A nanobody against a phage protein

This site on a phage protein mixes greasy valines with charged side chains and backbone groups along a loop and its neighbouring strands. A binder must cover the nonpolar surface while finding partners for the polar groups it takes away from water. Here the binder is a nanobody. No experiment stands behind these structures or binding outcomes; all are computed predictions.

Target sequence: MTQDEYKHLEPSKCTLYSGGLKGAEAEFGKNAEAWGVNEVNFSYKGHQMERVKDVRVLSEEELKQGDISMTIVSKRLGRNFSEAERIRRVIQCIFHMVNNGHQIFAIGWINEDGTVKGGTGWAVELGKFFNRPVHVFDQDREKWFTWKGGVWVEDTPRIQYETFVGTGTRNLTDAGYKAIKELFERSFG

Starting nanobody: EVQLVESGGGVVQPGGSLRLSCAASGFDSSGYSSYWYRQAAGIERELIASILPEGYPLYVDSVKGRFTISRDNSENTMYLQMNSLRAEDTGLYYCAKQLGLEGGHPPRGRRKDYWGQGTLVTVSS

In silico complex, binder last:
Amino acid sequence: MTQDEYKHLEPSKCTLYSGGLKGAEAEFGKNAEAWGVNEVNFSYKGHQMERVKDVRVLSEEELKQGDISMTIVSKRLGRNFSEAERIRRVIQCIFHMVNNGHQIFAIGWINEDGTVKGGTGWAVELGKFFNRPVHVFDQDREKWFTWKGGVWVEDTPRIQYETFVGTGTRNLTDAGYKAIKELFERSFG
Amino acid sequence: EVQLVESGGGVVQPGGSLRLSCAASGFDSSGYSSYWYRQAAGIERELIASILPEGYPLYVDSVKGRFTISRDNSENTMYLQMNSLRAEDTGLYYCAKQLGLEGGHPPRGRRKDYWGQGTLVTVSS
Repeated sequence: MTQDEYKHLEPSKCTLYSGGLKGAEAEFGKNAEAWGVNEVNFSYKGHQMERVKDVRVLSEEELKQGDISMTIVSKRLGRNFSEAERIRRVIQCIFHMVNNGHQIFAIGWINEDGTVKGGTGWAVELGKFFNRPVHVFDQDREKWFTWKGGVWVEDTPRIQYETFVGTGTRNLTDAGYKAIKELFERSFG
Repeated sequence: EVQLVESGGGVVQPGGSLRLSCAASGFDSSGYSSYWYRQAAGIERELIASILPEGYPLYVDSVKGRFTISRDNSENTMYLQMNSLRAEDTGLYYCAKQLGLEGGHPPRGRRKDYWGQGTLVTVSS
């Protein structure tokens, strides 16, 4: 698809699903606001957030729905969860992001085994499991990658679905900030 | 006509307190999330606090513990109590309202944002 053949979605019809955390999520939210894209930031009572716009504080029942993701992803990542309540709550919120957003964008680091470092890896593995379009910006390689056919392929992704997830590391680098800004510019500019 | 009017700004010394008000008219604002933004000279407007339709308050780190957002639905008025003020809190403070979330999703179509004109807060000795 050439640049001239790409049709931008209307920003006001698009929704970013995120969590408002420091770093990538807050930066996705700031860019969504700048372009007139709708936001939903899933949270729980007592959660520390950097971005406090369009917050959906999940009820206990809604949080428990997110526990499905713990079974799916723990098997895929080979991780055991005897985690503190805070980690469980974050994972529950990530379920709601991926359950609502079709296209998955994440900022972080791709490990040698194809998983993504840290909690960001949960969103990525849920996206893979649900056969969603999954895109990761690797902050060390400073490139976007798309999950295709069981491997990461270098790409320059665009927002192509009206619902999408924007998530990632709390430790956003300058390259990560730029990657998010350029994603929105390519998609809506 | 929908209007938001901020008041309560002024000049205060570091460590002092101010209480801002945002009076809404032209609609019942109790069903909507409400926001406080601030804008320092030469800097883009930043969201600092929100209060959800059910009354749950949220704050960015820079104001958490010092500022308290609240509302009085019977007066259709939202407040920002600002304590332990610092020089960097100086700026023009805006209240804003927008359509709330419905079932965890924003309303369809174009969002309508309502803004006040702002009230100036100056923290200086």

Residues are numbered sequentially along each chain, not by an antibody scheme. Each mutant is compared with the working design, the best so far.

Is L58I, in the nanobody's CDR2, an upgrade? No, it is predicted to be a large downgrade. Leu58 rests against target Val52 and Val55, whereas the mutant has no reliable bound model. Isoleucine is just as greasy but branches nearer the backbone, so shape may be the problem. The starting sequence remains the working design.

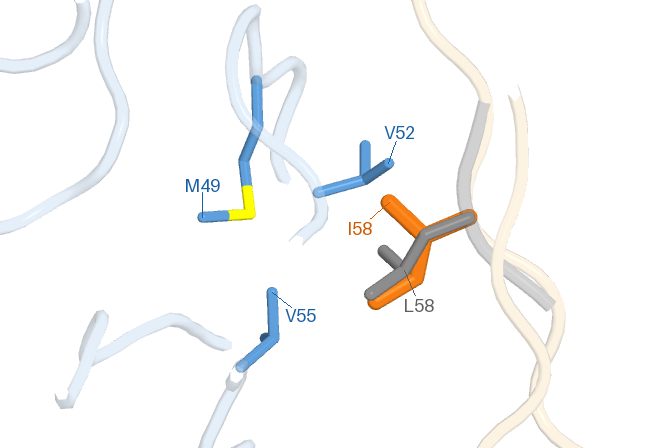
L58I beside target Met49, Val52 and Val55, with the old side chain gray, the new one orange and target residues blue. The close-ups each come from a single predicted structure, whose polar contacts are dashed; the text counts only contacts that most of the models share.

Should L58A be considered a downgrade from the working design? No, it is a predicted upgrade and is carried forward. Ala58 keeps target Val52 but gives up Val55. Elsewhere, binder Tyr35 gains a hydrogen bond to target Asp54, and binder Ser50 settles against Val52. Binder Tyr56 loses target Lys45, while binder Arg111 is no longer close to the like charge of target Lys53. The small side chain may let the whole face seat more comfortably.

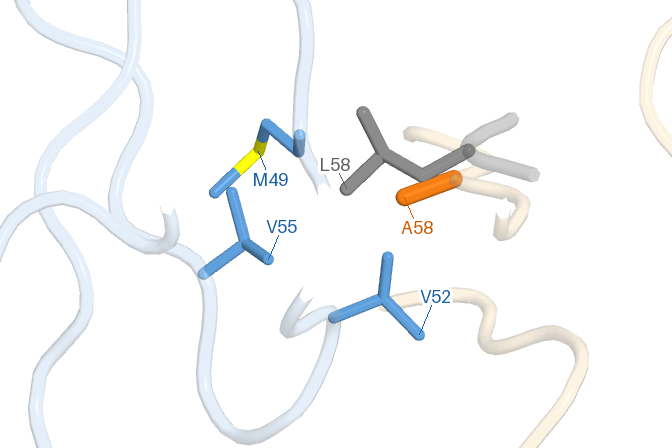
L58A with target Met49, Val52 and Val55.

Would the nanobody bind better or worse after L52T, also in CDR2? Better, by prediction, so the edit joins L58A in the working design. Binder Leu52 lies against target Val55, which the smaller, more polar threonine only grazes. Binder His105 also loses its hydrogen bond to target Tyr17. These losses do not explain the improvement.

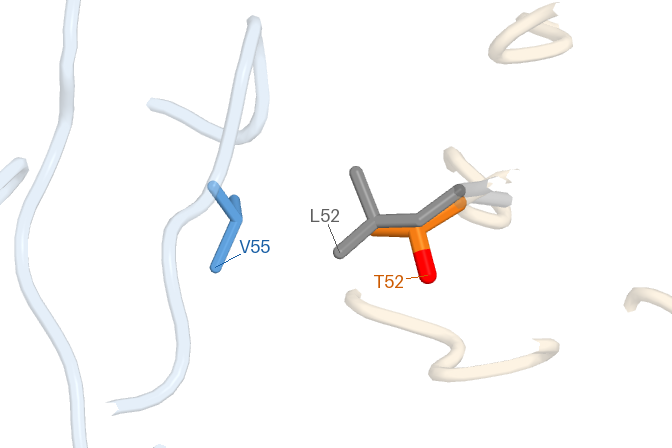
L52T beside target Val55.

Does G104S, in CDR3, make a better binder, a worse one or an equivalent? A far worse one is predicted. The backbone of Gly104 hydrogen-bonds to target Arg56, and with serine the nanobody cannot be placed with confidence. Glycine can adopt backbone angles that strain other residues, and the loop may need that freedom here.

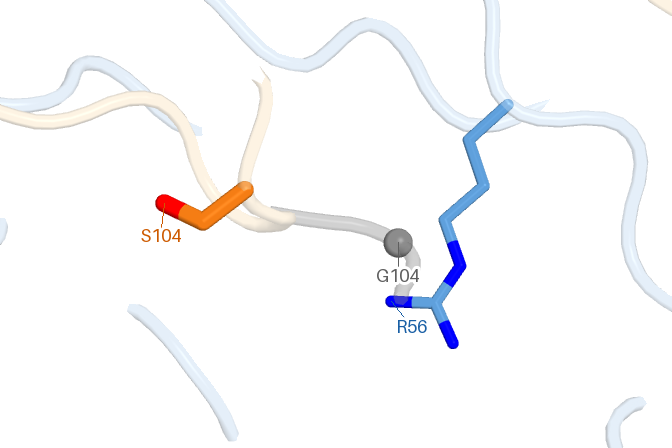
G104S laid onto the earlier design's pose, with target Arg56.

How does predicted affinity change with S33D, in CDR1? It falls sharply. Ser33 only brushes target Asp54, but aspartate puts a negative charge beside that acidic side chain. Binder Gln98 and His105 gain hydrogen bonds to target Lys53 and Tyr17, respectively, yet the repulsion seems to outweigh them. Even a position with little contact can be sensitive to charge.

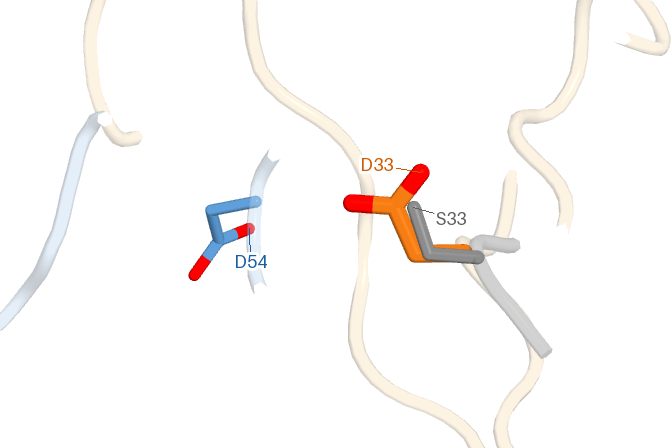
S33D next to target Asp54.

Is Y35W, in CDR1, an upgrade? No, the computed result is a steep downgrade. Tyr35 lies along target Lys53 and hydrogen-bonds to the backbone of Asp54, while the mutant yields no trustworthy complex. Tryptophan is still aromatic, but it is bulkier and lacks the hydroxyl, so it probably cannot do both jobs.

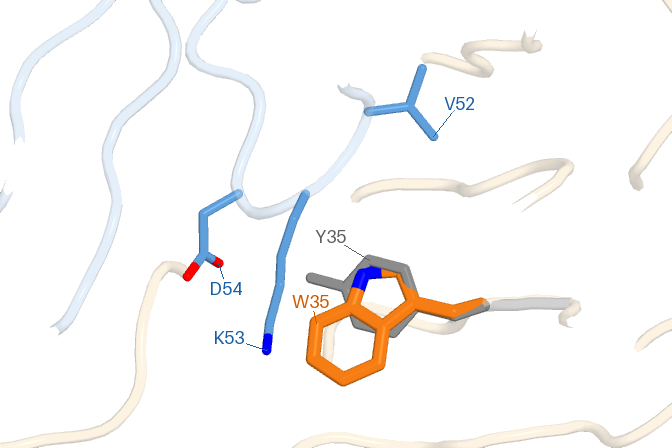
Y35W overlaid on the earlier pose, with target Val52, Lys53 and Asp54.

Does Y35V count as a downgrade? Yes, a large one is predicted, and its bound arrangement is uncertain. Valine is probably too short to cover target Lys53 as tyrosine does, and its side chain cannot hydrogen-bond to the Asp54 backbone. Together, these mutants suggest that the position needs tyrosine's particular reach and polar tip.

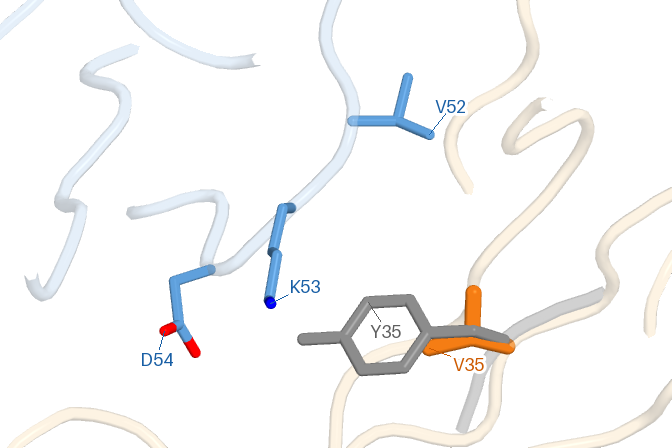
Y35V overlaid on the earlier pose, with target Val52, Lys53 and Asp54.

Would binding be better or worse after S50Y, in CDR2? Much worse, according to the prediction. Binder Ser50 sits against target Val52 and hydrogen-bonds to its backbone. No convincing binding mode emerges with tyrosine, whose ring would carry the hydroxyl much farther out and plausibly crowd this close approach.

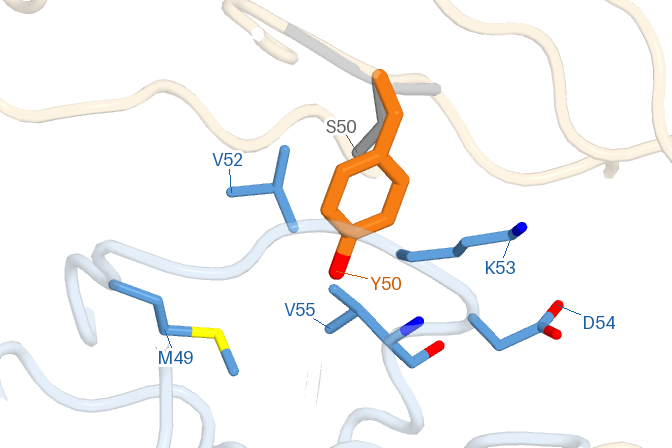
S50Y placed on the earlier pose, with target Met49 and Val52 through Val55.

Is the CDR3 mutant R111N a better, worse or equivalent binder? It is modelled as far worse. Arg111 forms a salt bridge with target Asp54, and the mutant's contacts cannot be assigned reliably. Asparagine is short and neutral, so loss of the charge pair is a likely cause.

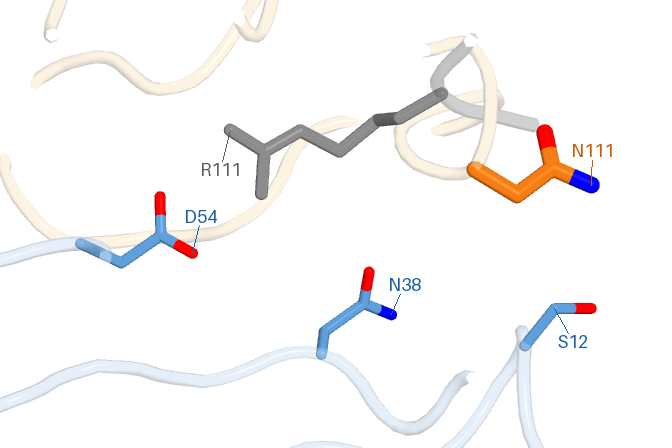
R111N with target Ser12, Asn38 and Asp54.

What does A58F do to predicted affinity? It holds about steady, so the working design keeps alanine. Where Ala58 meets only target Val52, the phenyl ring also reaches Met49, Val55 and Val57, and binder Gln98 gains a hydrogen bond to target Lys53. A greasy ring suits this patch, but the cost of accommodating it may cancel the benefit. More contact need not mean a better design.

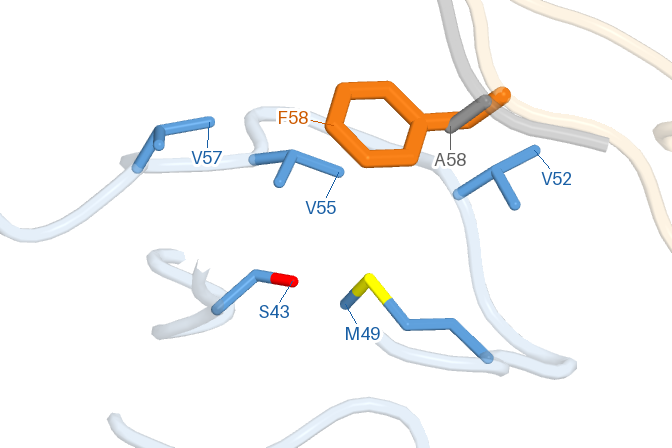
A58F among target Ser43, Met49, Val52, Val55 and Val57.

Is S50F an upgrade? No, it is a severe predicted downgrade, without a dependable model of the complex. The phenylalanine side chain cannot replace serine's hydrogen bond to the backbone of target Val52. Since tyrosine also fares badly despite having a hydroxyl, bulk may be the shared problem.

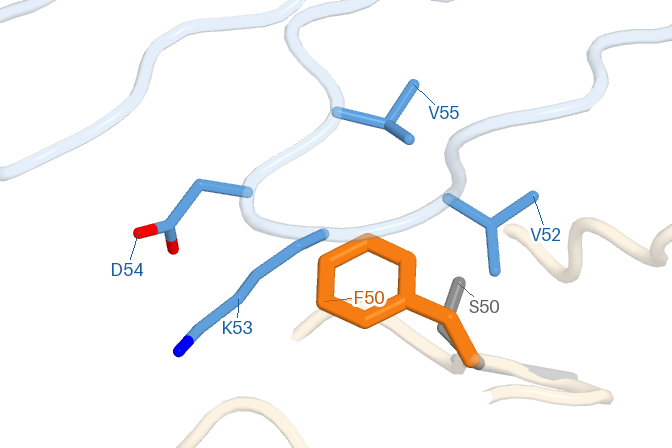
S50F placed on the earlier pose, with target Val52 through Val55.

Should R111Q be regarded as a downgrade? Yes, it is expected to bind far worse, and where it would sit is unclear. Glutamine reaches farther than asparagine but is equally unable to form arginine's salt bridge with target Asp54. This points to the positive charge, although arginine's length may matter too.

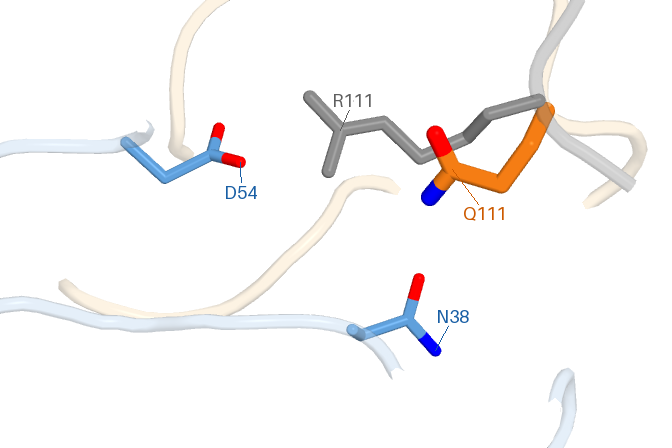
R111Q with target Asn38 and Asp54.

Would the nanobody bind better or worse with G104Y? Far worse, as computed. The mutant has no well-defined placement, so the fate of the backbone hydrogen bond to target Arg56 is unknown. With both small serine and large tyrosine disfavored, glycine's flexibility or its lack of a side chain appears important.

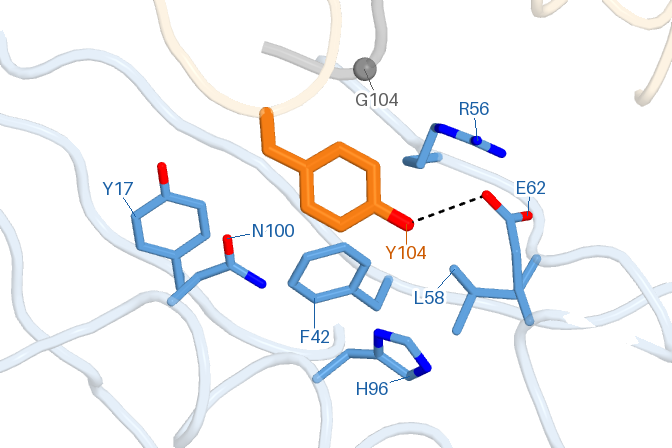
G104Y with target residues including Tyr17, Phe42, Arg56 and Asn100.

Does A58Y give a better, worse or equivalent binder? A much worse one, by prediction. Ala58 touches target Val52, but tyrosine gives no credible bound structure. Because phenylalanine is tolerated, the added hydroxyl is the suspect: it may clash, or be buried near the greasy patch without a partner.

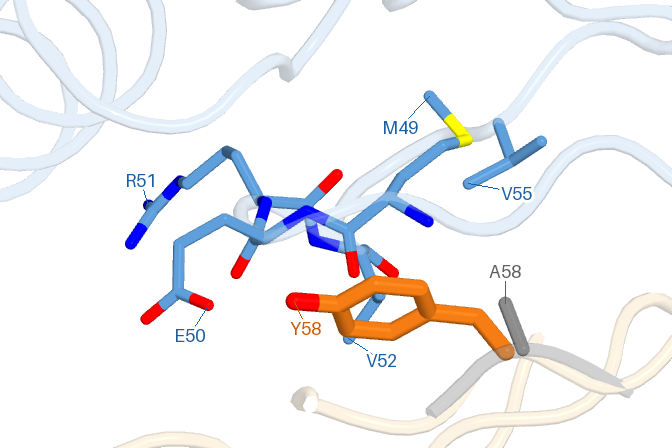
A58Y laid onto the earlier pose, with target Met49 through Val52 and Val55.

How does predicted affinity respond to Y59L, in CDR2? It rises, and the edit is kept. Tyrosine and leucine alike only skim target Met49 and Val52, so direct contacts do not account for the gain.

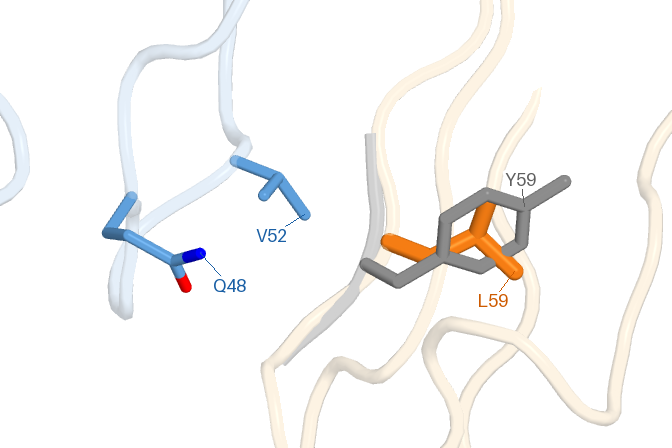
Y59L with target Gln48 and Val52.

The best design overall carries L52T, L58A and Y59L. It ranks far above the start in predicted binding, and its interface is modelled with moderate confidence.

Final nanobody: EVQLVESGGGVVQPGGSLRLSCAASGFDSSGYSSYWYRQAAGIERELIASITPEGYPALVDSVKGRFTISRDNSENTMYLQMNSLRAEDTGLYYCAKQLGLEGGHPPRGRRKDYWGQGTLVTVSS

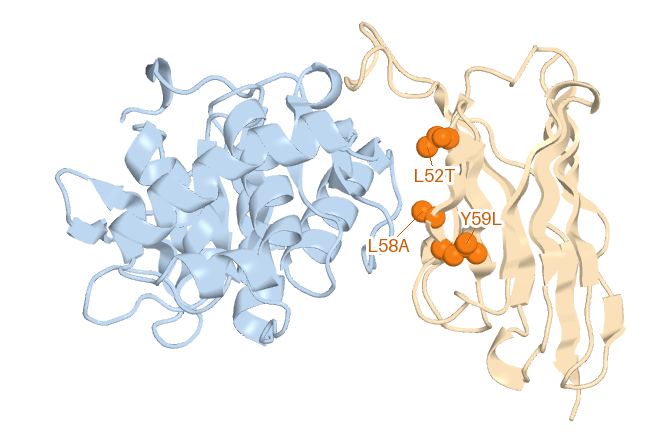
The final complex, with the target pale blue, the binder pale orange and side chains that differ from the start as orange spheres.

The predictions favor a binder built around the target stretch from Val52 to Val57. They favor tyrosine at binder position 35 to lie on target Lys53 and hydrogen-bond to Asp54, a small serine at 50 to meet the Val52 backbone, arginine at 111 to pair with Asp54, and glycine at 104 in CDR3.

Other modelled contacts come from positions left unedited. Binder Leu47 and Val60 cover target Val52, binder Tyr56 covers target Val55 and Val57, binder Leu101 and Pro106 meet the surface around target Val40, and binder Tyr37 hydrogen-bonds to target Glu33.

In the binder's CDR2, the predictions prefer threonine to leucine at 52, leucine to tyrosine at 59, and alanine or phenylalanine at 58. They disfavor isoleucine or tyrosine at 58, aromatic bulk at 50, tryptophan or valine at 35, serine or tyrosine at 104, neutral amides at 111, and a negative charge at 33 beside target Asp54.